Client: The target is a DUF1934 family protein: MDIDIHVLQSITTEEDTETFEINTVGQLVDKQHSYITYTETLDDITTNVRVKLEKNRIRIRRIGELSMDFLFVPTETTQNIYHMANQKAVMDITTNQLVIKREDRAGHIYIQYSITTNNTVIGTYSYELTYKERA

The starting minibinder is: DEEEEDEEEIAALARLLVAELEARLRRRRRSGVDVRLVEGDDGSYDVYIYVRDRDSPGGVRRLRFRIPALRTTNEVLAYFFHIYYRIIRAVRRR

Computed backbone of the complex, before any changes:
Amino acid sequence: MDIDIHVLQSITTEEDTETFEINTVGQLVDKQHSYITYTETLDDITTNVRVKLEKNRIRIRRIGELSMDFLFVPTETTQNIYHMANQKAVMDITTNQLVIKREDRAGHIYIQYSITTNNTVIGTYSYELTYKERA
Amino acid sequence: DEEEEDEEEIAALARLLVAELEARLRRRRRSGVDVRLVEGDDGSYDVYIYVRDRDSPGGVRRLRFRIPALRTTNEVLAYFFHIYYRIIRAVRRR
Repeated sequence: MDIDIHVLQSITTEEDTETFEINTVGQLVDKQHSYITYTETLDDITTNVRVKLEKNRIRIRRIGELSMDFLFVPTETTQNIYHMANQKAVMDITTNQLVIKREDRAGHIYIQYSITTNNTVIGTYSYELTYKERA
Repeated sequence: DEEEEDEEEIAALARLLVAELEARLRRRRRSGVDVRLVEGDDGSYDVYIYVRDRDSPGGVRRLRFRIPALRTTNEVLAYFFHIYYRIIRAVRRR
């Protein structure tokens, strides 16, 4: 199913919050689990995004200049990997809030999380995706 | 502590990451871009990015991103990856 996608991302550091907004077209595929796929484009830089919706968890895979495969489990901390070329970093992701609302032809997901590694707080984040079937 | 690493290893990693960033920016931008790394006395780093931009005053945009003083290569990598997407977005004109 072809869908219209709106993504609002926020990144909060000690000093400020930065927001990124994306309006694009993607696909929703319903199999054993639901998958949302779309492409983010900044000039000629592309990131392919796959969102896997499970009963009470979300997995987001991004492939681009940086790649990541993050697992979000409500109220839990997961260990995840970022990598660029031959470099990789291990990060702890604590999912503070996870909301999945789905209807037949539309849906909304919201994830609020924080990233830490070792003794360092990297930042806090939100990811909000709203979709609806294309006319 | 066991998590602390040699200052030389951290500096070498920082230089490698900046070189990789510059290479990726140059592959995608046909107008010039230069990246400079400046180490502070406290072990922090400033990443300066100079982007040629005819619509900016003076024809050059200057961007600055700071990496705090960190004790391990994993922390330096994690912080660099945290700001990487923000750097890419900031280099693009709005």

Consultant: Every structure and binding effect here is a model's prediction, presumably a reasonable guess but not a measurement.

Client: Is the binder mutant with Arg28 to Gln, Asn74 to Leu and Glu75 to Pro worse than the reference, our best design so far?

Consultant: Yes, it is predicted to be far worse, with no reliable placement. Arg28 pairs with target Glu65, while Asn74 and Glu75 hydrogen-bond to target Thr117 and Thr120, respectively. Proline may also distort the second helix, but the swaps can't be separated.

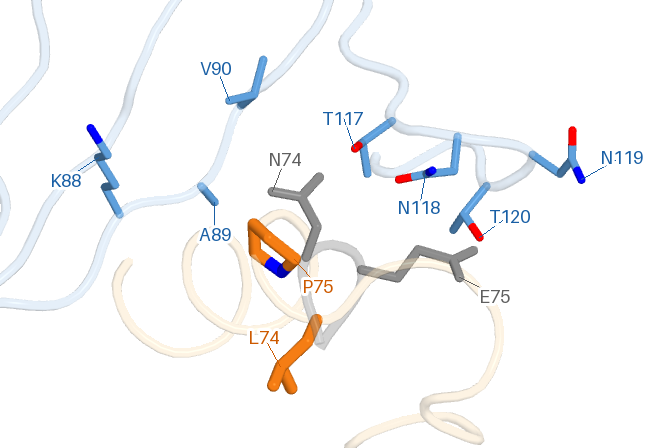
Asn74 to Leu and Glu75 to Pro, overlaid on the earlier pose near target Val90, Thr117 and Thr120, with old side chains gray, new ones orange and target residues blue. Only one of the repeated predictions is pictured each time, with dashes for its possible hydrogen bonds; the text counts only contacts that most of the models share.

Client: What do you expect from Arg28 to Pro, Phe81 to Trp and Arg86 to Glu?

Consultant: Binding is likely much impaired, and the pose is uncertain. Tryptophan may crowd Phe81's place among target Leu66, Tyr82 and Met91, and glutamate could repel target Glu18, Arg86's salt-bridge partner.

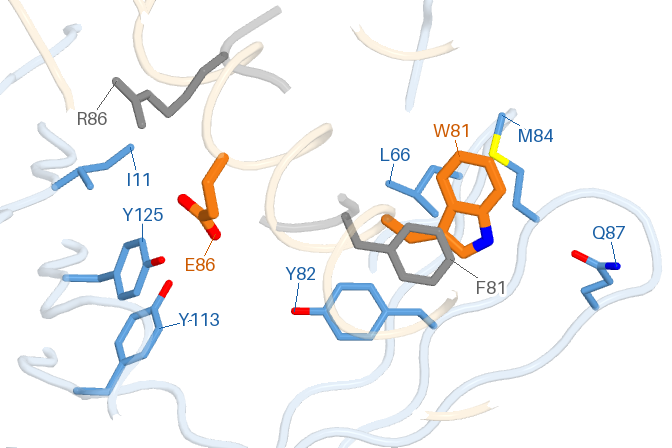
Phe81 to Trp and Arg86 to Glu, with target Ile11, Leu66 and Tyr82.

Client: Do Leu17 to Val, Arg92 to His and Arg94 to Glu make the binder less effective?

Consultant: Yes, less effective in the prediction, with no dependable pose. Of the three, only Arg92 has a firm contact, a salt bridge to target Asp43 that histidine would probably lose.

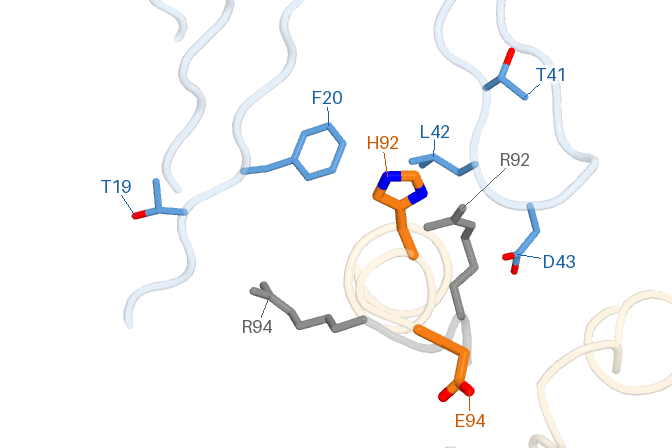
Arg92 to His and Arg94 to Glu, with target Phe20 and Asp43.

Client: Do Ala78 to Tyr, His82 to Ile and Arg92 to Leu sacrifice binding strength?

Consultant: Yes, predicted strength drops, and the placement is unclear. Isoleucine can't reproduce His82's hydrogen bond to target Tyr125, nor leucine Arg92's salt bridge. Tyrosine also adds bulk beside target Met91 and Ile122.

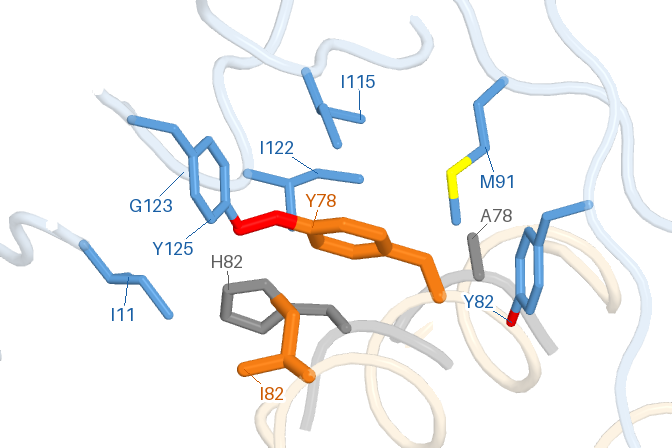
Ala78 to Tyr and His82 to Ile, with target Met91, Ile122 and Tyr125.

Client: Is the mutant with Leu17 to Asn, Ala78 to Phe and Phe81 to Leu a worse binder?

Consultant: Yes, far worse as modelled, without a trustworthy pose. Leucine may underfill Phe81's hydrophobic site, while a ring at 78 may crowd target Met91.

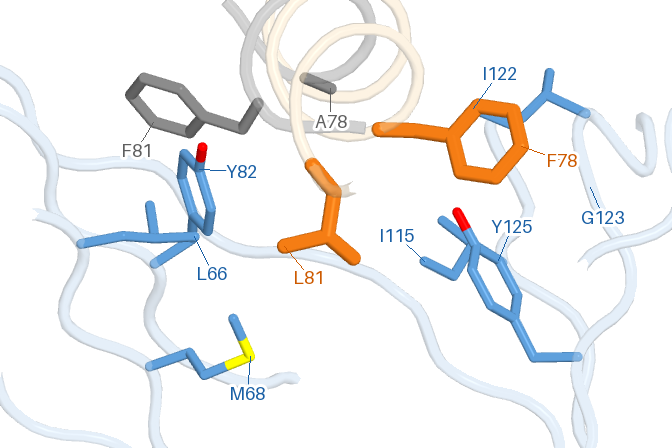
Phe81 to Leu and Ala78 to Phe, with target Leu66, Tyr82 and Ile122.

Client: What is the outlook for Glu20 to Leu, Arg24 to Glu and Arg29 to Lys?

Consultant: Binding is likely impaired, and no clear pose emerges. Arg24, in the first helix, pairs with target Glu65, so reversing its charge could cause repulsion. Glu20's contact with target Met84 may matter too.

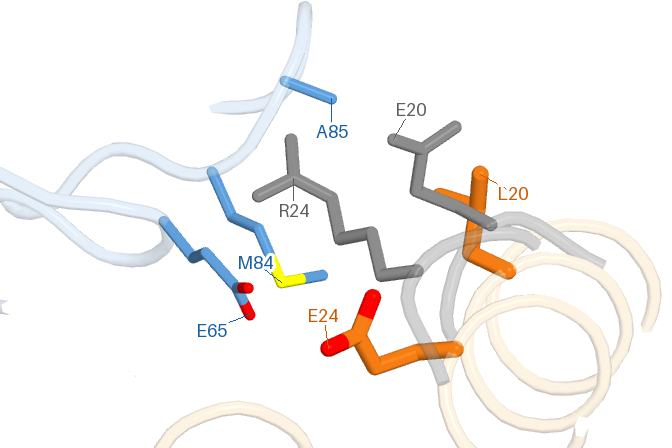
Arg24 to Glu and Glu20 to Leu, with target Glu65 and Met84.

Client: Does Tyr85 to Glu make the binder less effective?

Consultant: No, it is expected to be about equally effective, so the reference stays. Tyrosine rests against target Leu42, whereas glutamate meets target Leu66. The ring seems dispensable in this pose.

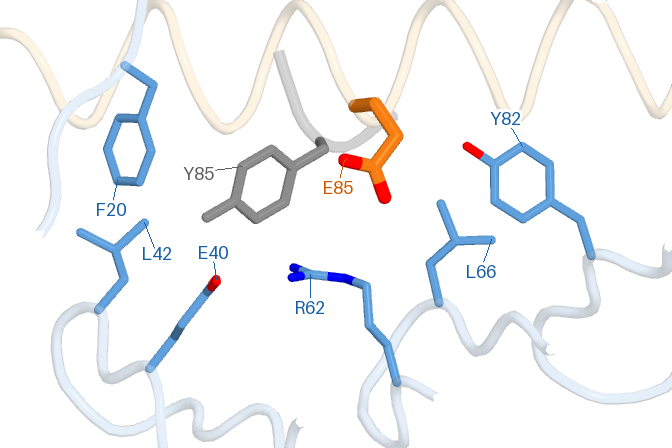
Tyr85 to Glu, with target Leu42, Arg62 and Leu66.

Client: Does Leu77 to Gly cost binding strength?

Consultant: Yes, predicted strength falls. Leucine lies against target Gln87; glycine only grazes target Tyr82 and Ala89, and the binder shifts. Losing the side chain probably removes packing and loosens the second helix.

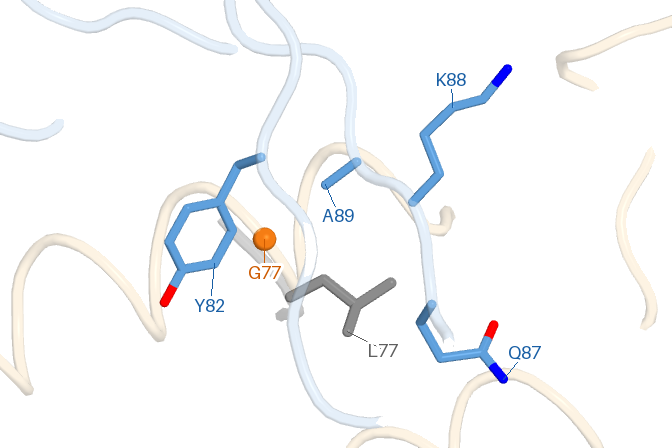
Leu77 to Gly, with target Tyr82, Gln87 and Ala89.

Client: Is the Asn74 to Trp mutant worse at binding?

Consultant: Yes, it is computed to be worse, with an uncertain placement. Asparagine hydrogen-bonds to target Thr117 and the backbone of target Val90, which suggests a small polar group suits this spot better than a bulky ring.

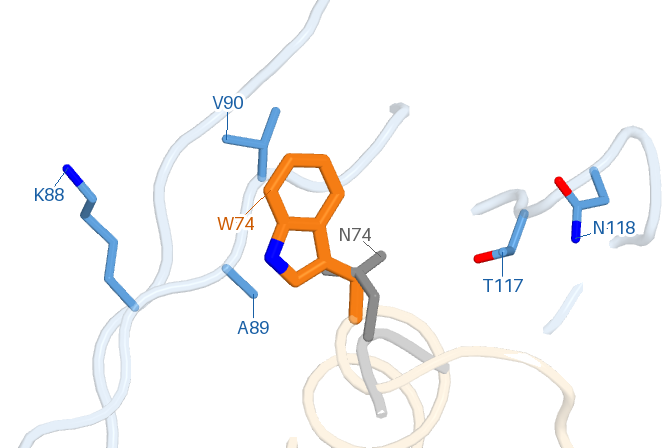
Asn74 to Trp, with target Val90 and Thr117.

Client: What do you expect from Arg24 to Phe?

Consultant: Binding is likely improved, making this the new reference. Arginine's salt bridge and hydrogen bond to target Glu65 give way to a ring lying against target Ile45 and Glu65. The binder shifts, and Leu77's backbone gains a hydrogen bond to target Tyr82. Nonpolar contact and the new seating probably outweigh the lost charge pair.

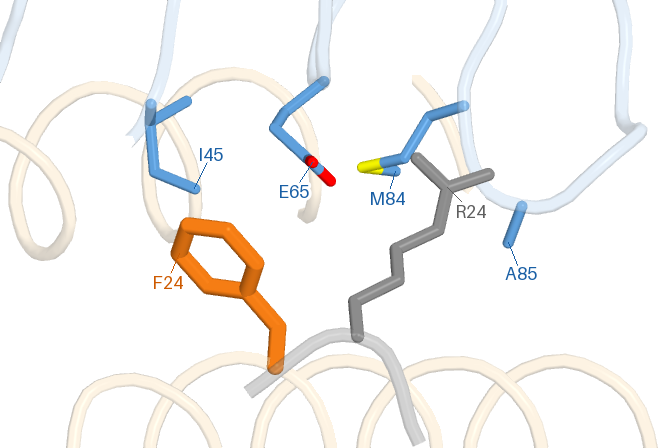
Arg24 to Phe, with target Ile45 and Glu65.

Client: Do Arg66 to Gln, Tyr85 to Trp and Arg93 to Ser make the binder less effective?

Consultant: Yes, less effective by prediction. In the shifted pose, Tyr85 hydrogen-bonds to target Gln9 and touches target Ile11, Leu66 and Tyr125; tryptophan keeps only Ile11. Serine also loses Arg93's salt bridge to target Glu18. Either loss could be responsible.

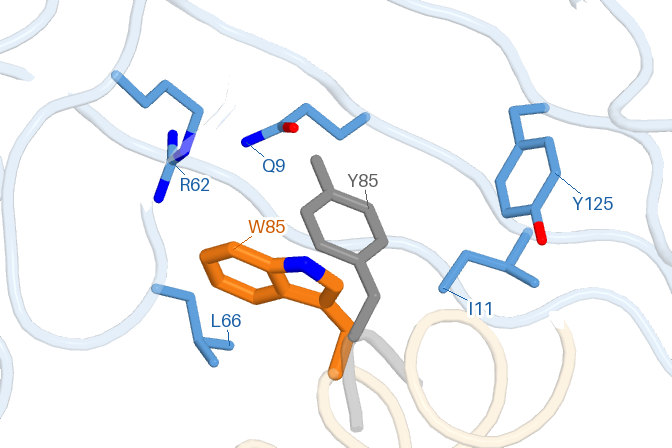
Tyr85 to Trp, with target Gln9, Ile11 and Tyr125.

Client: Do Glu75 to Gln, Ala78 to Leu and Phe81 to Tyr sacrifice strength?

Consultant: Yes, modelled strength declines. Gln75 lacks glutamate's hydrogen bonds to target Thr117 and Asn118, Leu78 reaches target Ile122, and position 81 loses target Leu66 and Met68. Added bulk may explain why the binder moves and Tyr85 lets go of target Gln9.

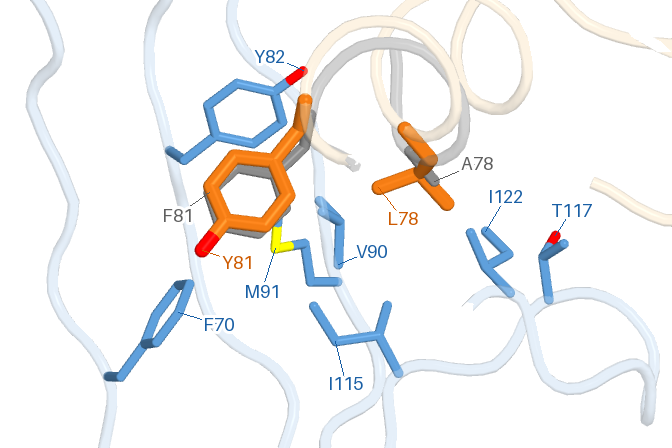
Phe81 to Tyr and Ala78 to Leu, with target Phe70, Met91 and Ile122.

Client: Is the mutant with Glu20 to Asp, Phe24 to Trp and Glu75 to Lys worse?

Consultant: Yes, it is predicted to be far worse, with no reliable pose. Shortening Glu20 beside target Ala85, enlarging Phe24 beside target Ile45, or replacing Glu75's hydrogen-bond acceptors with lysine could each contribute.

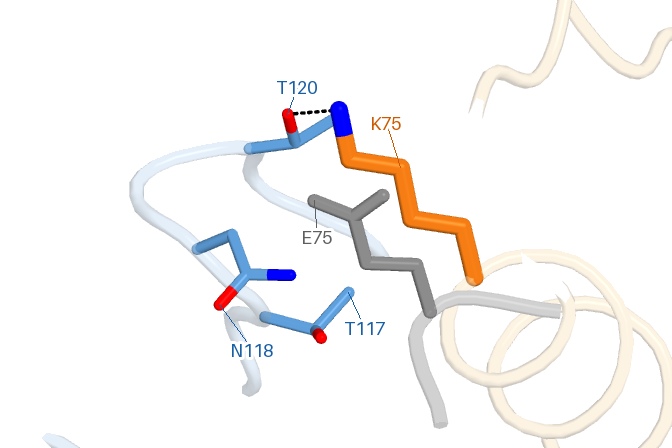
Glu75 to Lys, with target Thr117, Asn118 and Thr120.

Client: What is the outlook for Phe81 to Tyr, Tyr85 to Phe and Arg89 to Lys?

Consultant: Binding is likely impaired. Tyr81 keeps the same neighbours, though its hydroxyl may suit that hydrophobic site poorly. Positions 85 and 89 both lose hydrogen bonds to target Gln9, and lysine lacks Arg89's salt bridge to target Glu40.

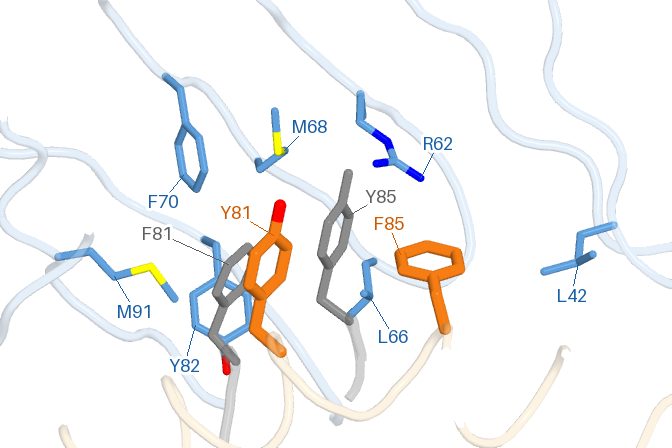
Phe81 to Tyr and Tyr85 to Phe, with target Arg62, Leu66 and Phe70.

Client: Do Glu75 to Gln, Ile88 to Tyr and Arg89 to Trp make the binder less effective?

Consultant: No, it is predicted to be more effective, and all three enter the reference. Ile88 only brushes target Leu42, whereas tyrosine hydrogen-bonds to target Glu40 and Thr47. Trp89 gives up a salt bridge but covers target Phe20 and Ile22 and removes a positive charge near target Arg62. Together these probably outweigh the hydrogen bonds lost at 75.

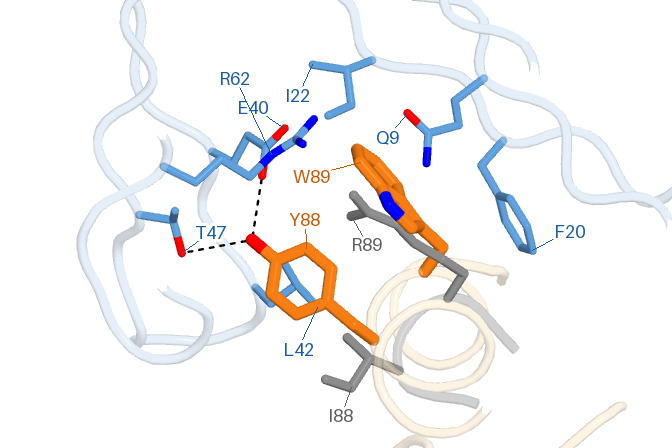
Arg89 to Trp and Ile88 to Tyr, with target Phe20, Ile22, Glu40 and Thr47.

Client: Do Ala78 to Tyr, Tyr84 to Leu and Ala90 to Leu cost strength?

Consultant: Yes, the predicted loss is large. Tyr78 gains contacts, including hydrogen bonds to the target backbone at Val90 and Asp92, while the other two change little. Those contacts don't explain the drop, though binder Phe24, Phe81 and Tyr85 each lose a partner, perhaps through crowding.

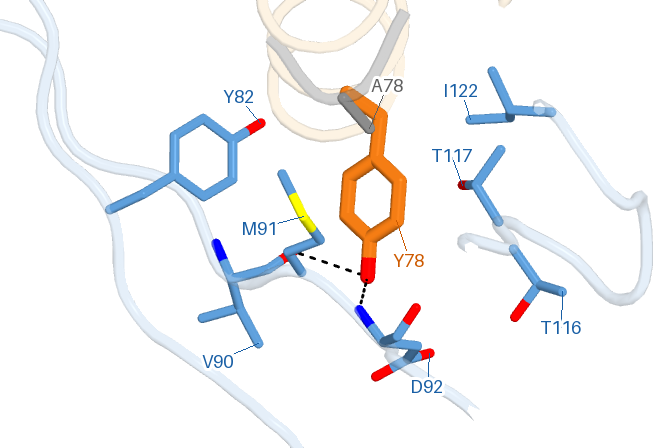
Ala78 to Tyr, with target Val90, Met91 and Asp92.

Client: Is the mutant with Arg28 to Leu, Arg66 to Tyr and Ala90 to Arg worse?

Consultant: No, it is predicted to be better and becomes the reference. In the binder's loop, Leu28 trades a salt bridge to target Glu65 for contact with target Leu42 and Asp43, keeping Ile45. Arg90 reaches further than alanine and pairs with target Glu18. Position 66 makes no lasting contact either way. The first two plausibly help, but neither is tested alone.

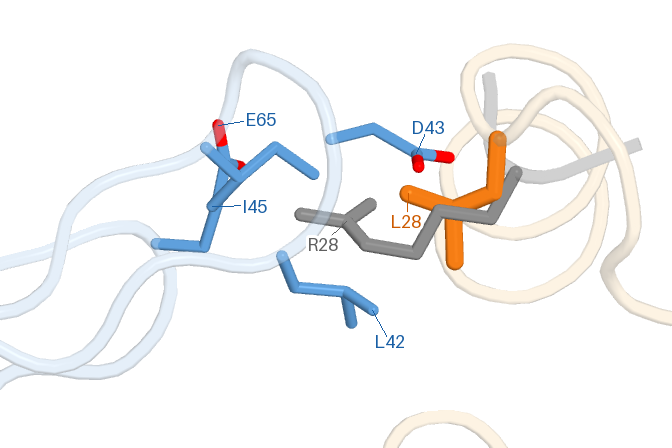
Arg28 to Leu, with target Leu42, Asp43 and Ile45.

Client: Which design is best overall?

Consultant: The latest reference, predicted to bind far better than the start, with a confidently modelled interface. It carries Phe24, Leu28, Tyr66, Gln75, Tyr88, Trp89 and Arg90: DEEEEDEEEIAALARLLVAELEAFLRRLRRSGVDVRLVEGDDGSYDVYIYVRDRDSPGGVRRLRFYIPALRTTNQVLAYFFHIYYRIYWRVRRR

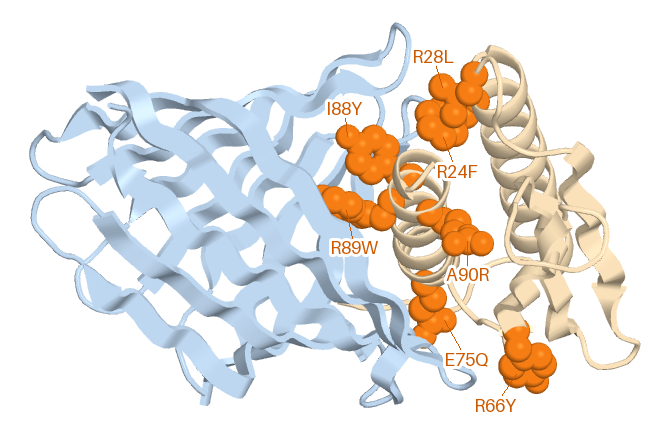
The final complex, with the target pale blue, the binder pale orange and changed side chains as orange spheres.

Client: What does this target want from a binder?

Consultant: The predictions favor a second helix that sets Phe81 among target Leu66, Met68, Phe70 and Met91, with leucine at 77 and alanine at 78. Polar support comes from binder Asn74, His82 and Tyr85, which hydrogen-bond to target Val90, Tyr125 and Gln9, respectively. Further along, they favor tyrosine at 88 for target Glu40, tryptophan at 89 over target Phe20, and arginines at 86, 90 and 93 facing target Glu18. Nonpolar side chains at 24 and 28 suit target Ile45.

They disfavor glycine at 77 and tryptophan at 74. Enlarging Ala78 or replacing Phe81 also looks risky, although that evidence comes only from combined swaps.